Mutational analysis of a minibinder against VapC20

The target is the 23S rRNA-specific endonuclease VapC20.

Target sequence: MNTKRLLLDTVFIQALLNRRDQYHFQSRAAFPMVREALEVWVTQAVLTEVGNALSGIDRSAAVQFIEQCYQTVNVRVVSVDRALLMRALRLYGSRQDKTWGLTDCISFAVMQEQGLLEALTADEHFVQAGYRALLLNP

Starting binder sequence: NGGGGDDAERERIRQRAVAILSPLLEEAERNLSEALARDLPREVQSAAFRVELEVSFALTQAMHAR

Backbone model:
Amino acid sequence: MNTKRLLLDTVFIQALLNRRDQYHFQSRAAFPMVREALEVWVTQAVLTEVGNALSGIDRSAAVQFIEQCYQTVNVRVVSVDRALLMRALRLYGSRQDKTWGLTDCISFAVMQEQGLLEALTADEHFVQAGYRALLLNP
Amino acid sequence: NGGGGDDAERERIRQRAVAILSPLLEEAERNLSEALARDLPREVQSAAFRVELEVSFALTQAMHAR
């Protein structure tokens, strides 16, 4: 067991649950990091996107993954309440120079509030926001 | 006090769970890899994947049990 505190992004989870994703094997290889981490954070916005993305691919895997996030002791599912959404919207609206999606901004707001520095993702937006993207640079 | 004995018992149970689940995860990983390599029907691949996912999360829970 280690002391890492990680955030899970949509890119990682979609790759994990879709056997035809170009990052599927890399995501499976990275899943031990989720098992070993002290804390694994994921937002309901990310889980919702995963559910949508897997609708035509593997609905059962999406249901299973989402339910397990709520049942696994080192996993913290963050509800997107009004306060969190408003913080994310301020970031989203203030960065007219970026193409960051609102779901990314919700994740950035959680990472800032909780002091998280690393995310399981291949999304360059996390690097642009000042975080380490573990699938880009392990 | 009794707290020390309870902690030792919980740790023993946790270690046994990990010892049981680790080889099950390895088997599940092999079964999925085989299903993919042999291009078995999609339902078989999906079932193998869901088993691997279930065992993987069960191992995670056992590793963090307190």
């Amino acid at each position: 067991m280690n002391t890492k505190r990680l955030l899970l992004d949509t890119v990682f989870i979609q790759a994990l649950l879709n056997r035809r994703d170009q990052y599927h094997f890399q995501s499976r290889a990275a899943f031990p990091m989720v098992r070993e981490a002290l804390e694994v954070w994921v937002t309901q916005a990310v889980l919702t996107e995963v559910g949508n993305a897997l609708s035509g691919i593997d609905r059962s895997a999406a249901v299973q993954f989402i339910e397990q996030c709520y049942q696994t002791v080192n996993v913290r599912v963050v509800s997107v309440d009004r306060a969190l959404l408003m913080r994310a919207l301020r970031l989203y609206g203030s960065r007219q120079d970026k193409t960051w999606g609102l779901t990314d901004c919700i994740s950035f707001a959680v990472m800032q509030e909780q002091g998280l520095l690393e995310a399981l993702t291949a999304d360059e937006h996390f690097v642009q926001a000042g975080y380490r993207a573990l699938l880009l640079n392990p | 006090n009794g707290g020390g004995g309870d902690d030792a018992e919980r740790e023993r149970i946790r270690q046994r769970a990990v010892a049981i689940l680790s080889p099950l995860l390895e088997e599940a990983e092999r079964n999925l890899s085989e299903a993919l390599a042999r291009d078995l029907p999609r339902e078989v691949q999906s079932a193998a994947f869901r088993v691997e996912l279930e065992v993987s999360f069960a191992l995670t829970q056992a590793m963090h049990a307190r």

All structures and binding outcomes described here are computed predictions, with no affinity measurements behind them.

Design 1 introduces L25->F + L53->I + Q61->R into the starting binder, and predicted affinity is essentially unchanged. Binder F25, like the leucine before it, only grazes target R35, while binder I53 keeps the contact with target Q64 but loses F65. Binder R61 gives up a hydrogen bond to the backbone of target V73 for one to Q68, and rests against T72. New hydrogen bonds from binder S46 and E54 may help offset the losses. The starting binder remains the incumbent.

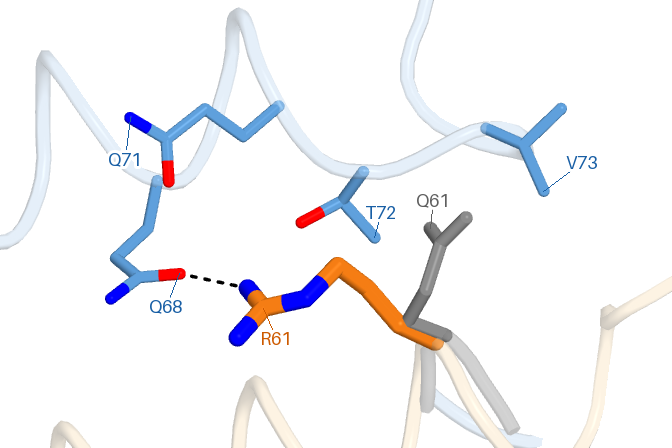
Binder mutation Q61->R, with the old side chain in gray, the new one in orange, and target Q68, Q71, T72 and V73 in blue. Here and below, any dashes link polar atoms that lie close in one sampled model; the text counts only contacts that most of the models share.

Design 2 carries R42->D, and predicted binding is stronger. In the binder's second helix, R42 places a positive charge close to target R20. Aspartate reverses that charge and forms a salt bridge with neighboring target R19, so the gain probably comes from replacing repulsion with attraction at this basic patch. This design becomes the incumbent.

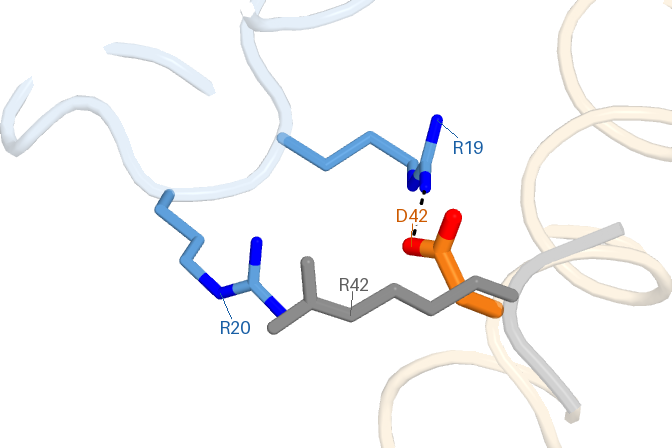
Binder mutation R42->D beside target R19 and R20.

With D42->N + F49->Y + L53->M, design 3 shows a large decrease in predicted affinity. Neutral binder N42 reduces the salt bridge with target R19 to a hydrogen bond. Binder F49 lies against target L16, L17, H24 and A61; tyrosine keeps the packing with L17 and A61 and hydrogen-bonds to the L16 backbone. Binder M53 stays on target F65 but exchanges Q64 for F31. The lost charge and a hydroxyl in a mostly nonpolar site may both contribute, though their effects cannot be separated.

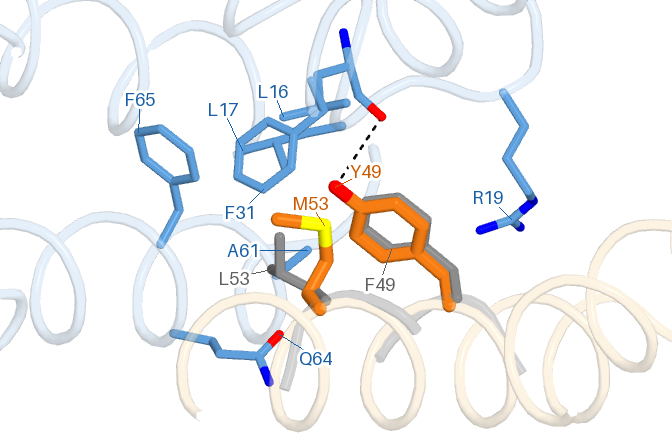
Binder mutations F49->Y + L53->M among target L16, L17, F31, A61, Q64 and F65.

Design 4 makes the mutation T60->S, which weakens predicted binding. Binder T60, late in the second helix, sits against target R35 and T72. Serine, lacking the methyl group, keeps R35, loses T72 and gains a hydrogen bond to target N74. Nearby, binder Q61 stops packing against target V73. This mixed exchange does not identify a clear cause, and threonine is retained.

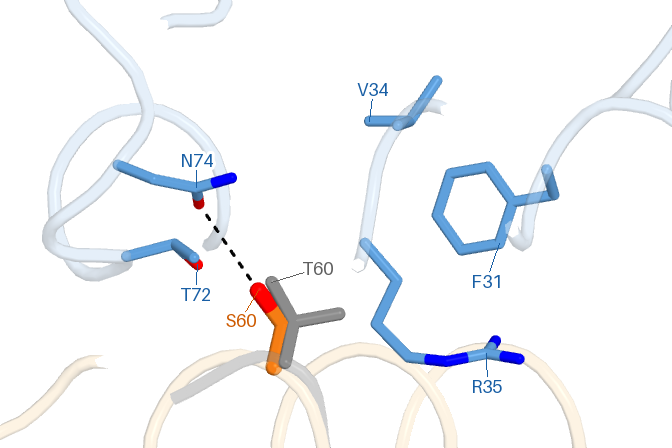
Binder mutation T60->S with target F31, V34, R35, T72 and N74.

In design 5, R50->S increases predicted affinity. Binder R50, midway along the second helix, engages target Q64 through a backbone hydrogen bond. Serine preserves it and adds a side-chain hydrogen bond to the same residue, although binder S46 loses its bond to target D58. A short hydroxyl side chain appears to suit the glutamine better than a long cationic one. The incumbent now carries D42 and S50.

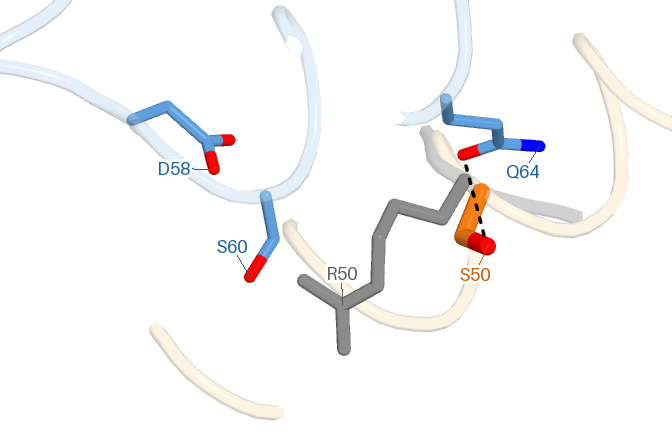
Binder mutation R50->S near target D58, S60 and Q64.

Design 6 introduces Q45->A, and predicted affinity decreases. Binder Q45, a turn beyond D42, both lies against target R19 and hydrogen-bonds to it. Alanine still touches the arginine but has no amide to accept that bond, which plausibly accounts for the decline. Binder F49 also loses contact with target H24. The incumbent stands.

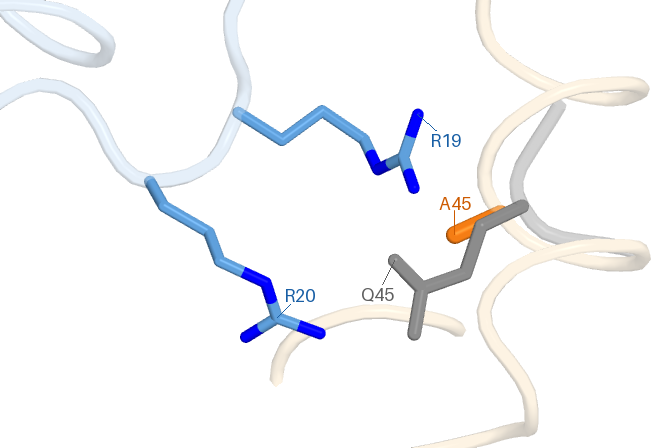
Binder mutation Q45->A beside target R19 and R20.

For M63->T, in design 7, predicted binding is weaker. Near the binder's C terminus, M63 spans target M1, R35 and E36, whereas threonine hardly reaches R35. Binder H64 also parts from target M1, and new hydrogen bonds from binder E54 to target Q64 and Q68 do not compensate. The site seems to need the reach of a long nonpolar side chain, and methionine stays.

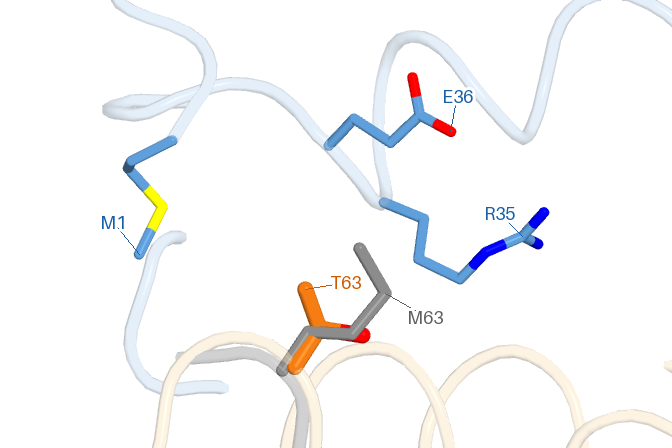
Binder mutation M63->T with target M1, R35 and E36.

Design 8, T60->A, leaves predicted affinity about where it was. Binder A60 keeps target R35 and loses T72. Elsewhere, binder L25 gains packing against target R35, binder S56 loses its hydrogen bond to that arginine, and binder H64 leaves target M1. Because alanine gives up T72 without evident cost, that loss alone cannot explain the result for serine in design 4. Alanine's greater helix propensity is one possible difference. The incumbent keeps T60.

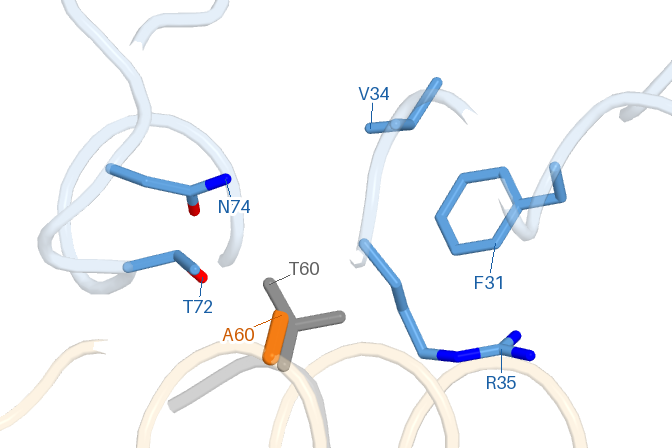
Binder mutation T60->A with target F31, V34, R35, T72 and N74.

Design 9 combines L25->E + F57->Y + Q61->H, and predicted binding is much weaker. In the incumbent, binder L25 is peripheral, binder F57 nestles among target F31, F65, Q68 and T72, and binder Q61 bonds to the backbone of target V73. The variant cannot be placed reliably on the target, so its contacts are unknown. A hydroxyl might be poorly accommodated beside the target phenylalanines, but that is conjecture, and none of the mutations is kept.

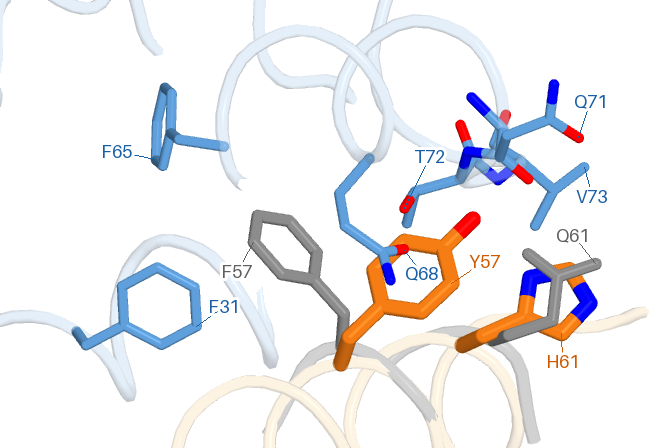
Binder mutations F57->Y + Q61->H, laid onto the earlier design's pose, with target F31, F65, Q68, Q71, T72 and V73.

Design 10 combines S33->D + S56->A + Q61->N, and predicted affinity increases. In the binder's first helix, D33 converts a hydrogen bond with target R28 into a salt bridge. Binder A56 remains against target F31 while giving up the bond to R35. The shorter amide of binder N61 hydrogen-bonds to the backbone of target Q71 as well as V73, and its packing shifts to T72. Binder M63 loses target E36. Charge pairing, helix stabilization by alanine and better backbone recognition are all plausible contributors, but none is isolated. All three mutations enter the incumbent.

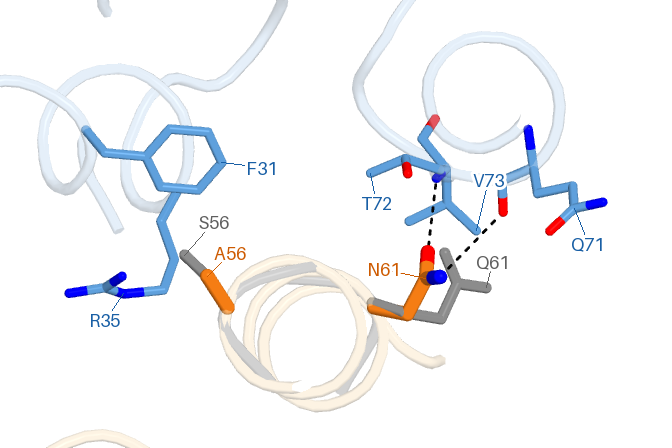
Binder mutations S56->A + Q61->N with target F31, R35, Q71, T72 and V73.

In design 11, L36->P sharply decreases predicted affinity. Binder L36 rests on target R19, whereas proline makes no stable contact with the target. Proline also lacks a backbone amide hydrogen and may distort the first helix. Contacts gained elsewhere, including a salt bridge between binder D42 and target R20, do not rescue the design, and leucine is retained.

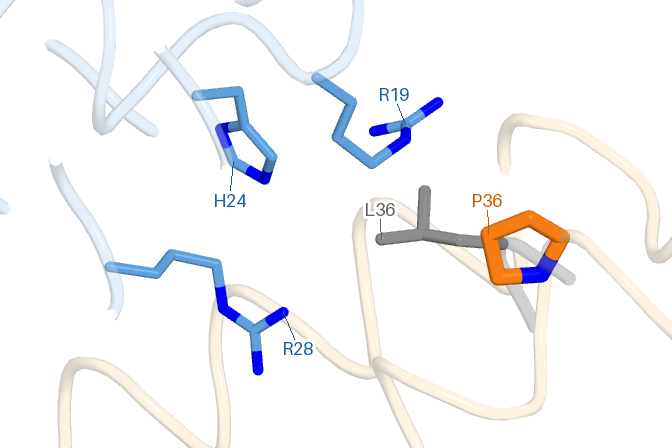
Binder mutation L36->P near target R19, H24 and R28.

Design 12 carries E29->S, with no appreciable change in predicted binding. Binder E29, in the first helix, meets target R28 through a backbone hydrogen bond, and serine only brushes that residue. The glutamate forms no salt bridge there, which may explain why its charge is dispensable. The incumbent is unchanged.

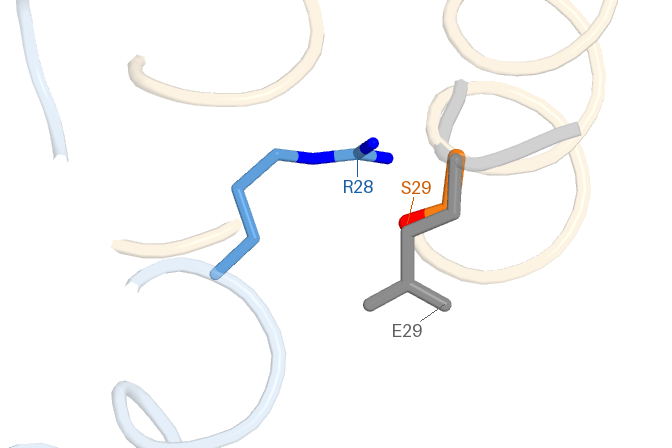
Binder mutation E29->S beside target R28.

The mutation L25->Y gives design 13 weaker predicted binding. At this first-helix position, both leucine and tyrosine make only glancing contact with target R35, so the ring adds no evident packing. The backbone hydrogen bond between binder E29 and target R28 disappears, but design 12 tolerates the same loss. The contacts therefore leave this result unexplained, and binder L25 stays.

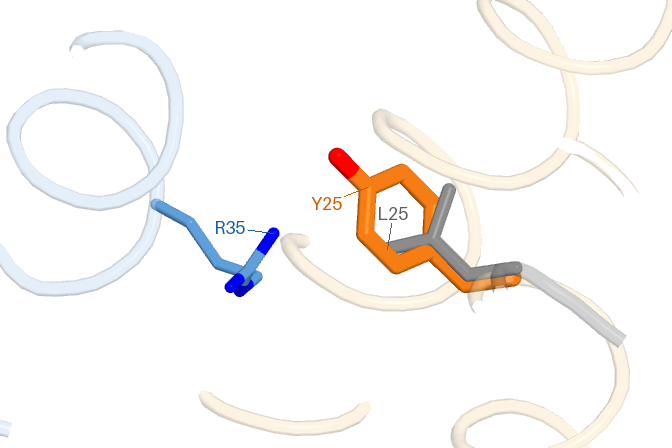
Binder mutation L25->Y beside target R35.

Design 14 introduces E52->M + L53->K + M63->A, and predicted affinity decreases greatly. Binder M52 touches target R28 but cannot reproduce the glutamate's salt bridge. Binder K53 abandons target Q64 and F65 to pair with D58, and binder A63 no longer reaches target M1 or R35. Binder S50 also loses its hydrogen bonds to target Q64. Damage appears to be spread along the second helix, with the loss at position 63 echoing design 7. The new salt bridges, including binder D42 with target R20, do not make up for it.

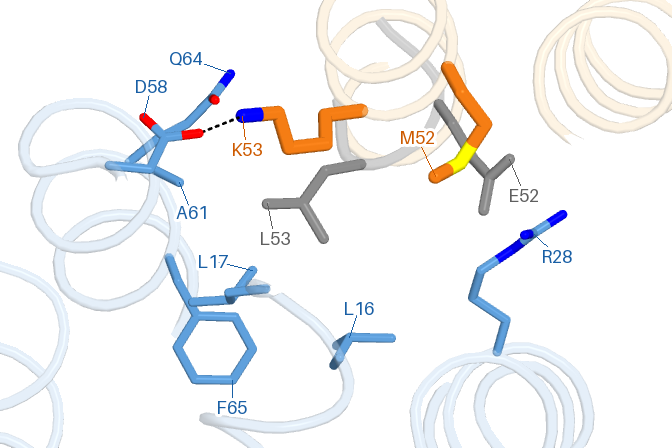
Binder mutations E52->M + L53->K with target L16, L17, R28, D58, Q64 and F65.

With S46->K, design 15 is comparable to the incumbent in predicted affinity. In the current incumbent, binder S46 again hydrogen-bonds to target D58. Lysine lies against that aspartate without forming a salt bridge, suggesting that a nearby opposite charge brings little unless the geometry permits pairing. Serine is retained.

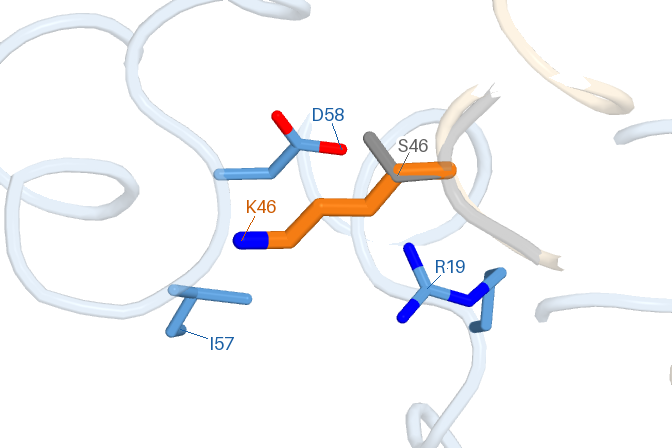
Binder mutation S46->K near target R19, I57 and D58.

Design 16 carries S46->R + L53->S + F57->R, and predicted binding is far weaker. Binder R46 touches target D58 but brings positive charge close to target R19. Binder S53 replaces packing against target Q64 and F65 with a backbone hydrogen bond to Q68, while binder R57 keeps only Q68 of the phenylalanine's partners. Binder A56 leaves target F31, and the salt bridge from binder E52 to target R28 breaks. Uncovering the target's aromatic patch and adding repulsion probably both matter, although no single mutation can be blamed. The incumbent stands.

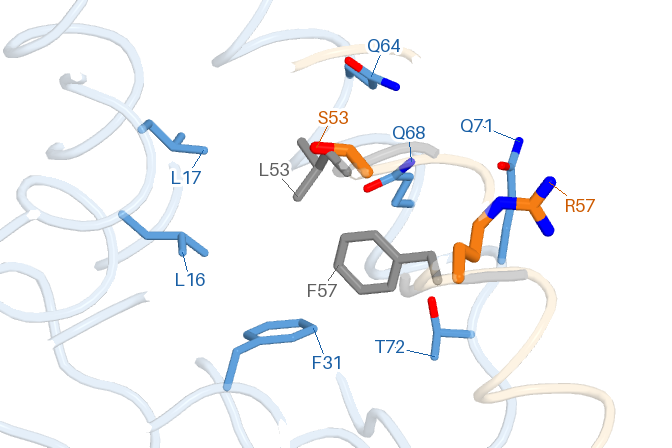
Binder mutations L53->S + F57->R with target L16, L17, F31, Q64, Q68 and T72.

In design 17, F49->L strengthens predicted binding. Binder F49 contacts target L16, L17, H24 and A61, whereas leucine keeps only L17. One turn away, however, binder L53 moves off target F65 and onto L16 and L17, and binder D42 gains a salt bridge with target R20. The smaller side chain may let its neighbors settle more favorably against the target, despite touching less itself. This design becomes the incumbent.

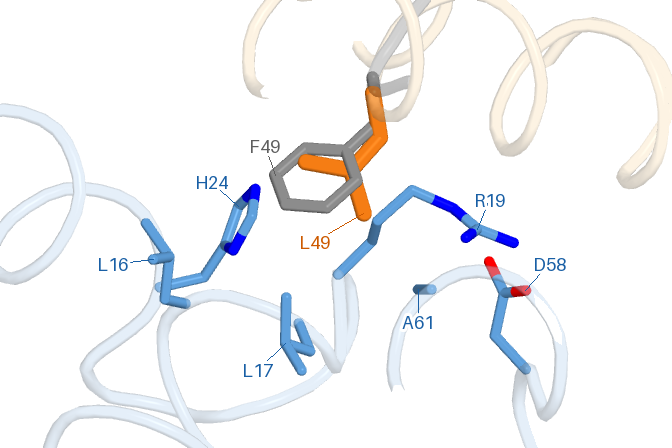
Binder mutation F49->L among target L16, L17, R19, H24, D58 and A61.

Design 17 is the best overall, with a confidently modelled interface and much stronger predicted binding than the starting binder. It carries S33->D + R42->D + F49->L + R50->S + S56->A + Q61->N.

Final binder sequence: NGGGGDDAERERIRQRAVAILSPLLEEAERNLDEALARDLPDEVQSAALSVELEVAFALTNAMHAR

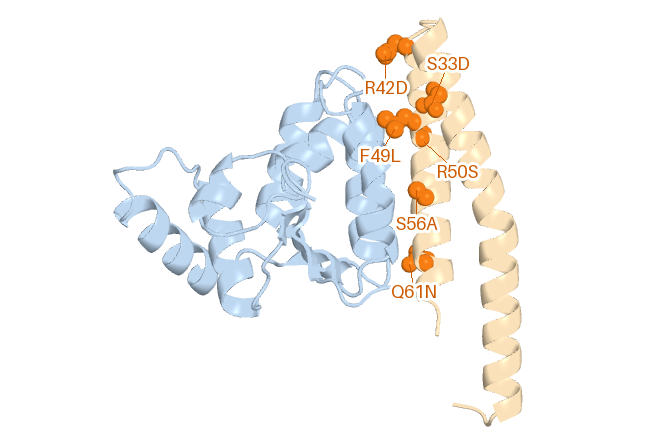
The whole final complex, with the target in pale blue, the binder in pale orange, and side chains that differ from the start as orange spheres.

Against VapC20, the predictions favor a binder whose second helix presents a nonpolar face. Binder L49 and L53 cover the patch at target L16 and L17, binder A56 and F57 cover the patch at target F31 and F65, and the long binder M63 reaches target M1 and R35. Leucine is preferred to phenylalanine at binder position 49, and threonine or alanine to serine at position 60.

Around this face, the predictions favor acidic and neutral polar partners. Binder D42 pairs with target R19 and R20, supported at R19 by the amide of binder Q45 and the packing of binder L36, while binder D33 and E52 pair with target R28. A small hydroxyl at binder position 50 suits target Q64. Binder N61 and H64 hydrogen-bond to the target backbone, although H64 is never varied, and D33, A56 and N61 are supported only as a group. Binder positions 29 and 46 allow some variation. The predictions disfavor arginine at binder positions 42 and 50, proline at 36, tyrosine at 25 and shortened side chains at 45 or 63, and, on the evidence of combined mutations only, polar or charged replacements at 53 and 57.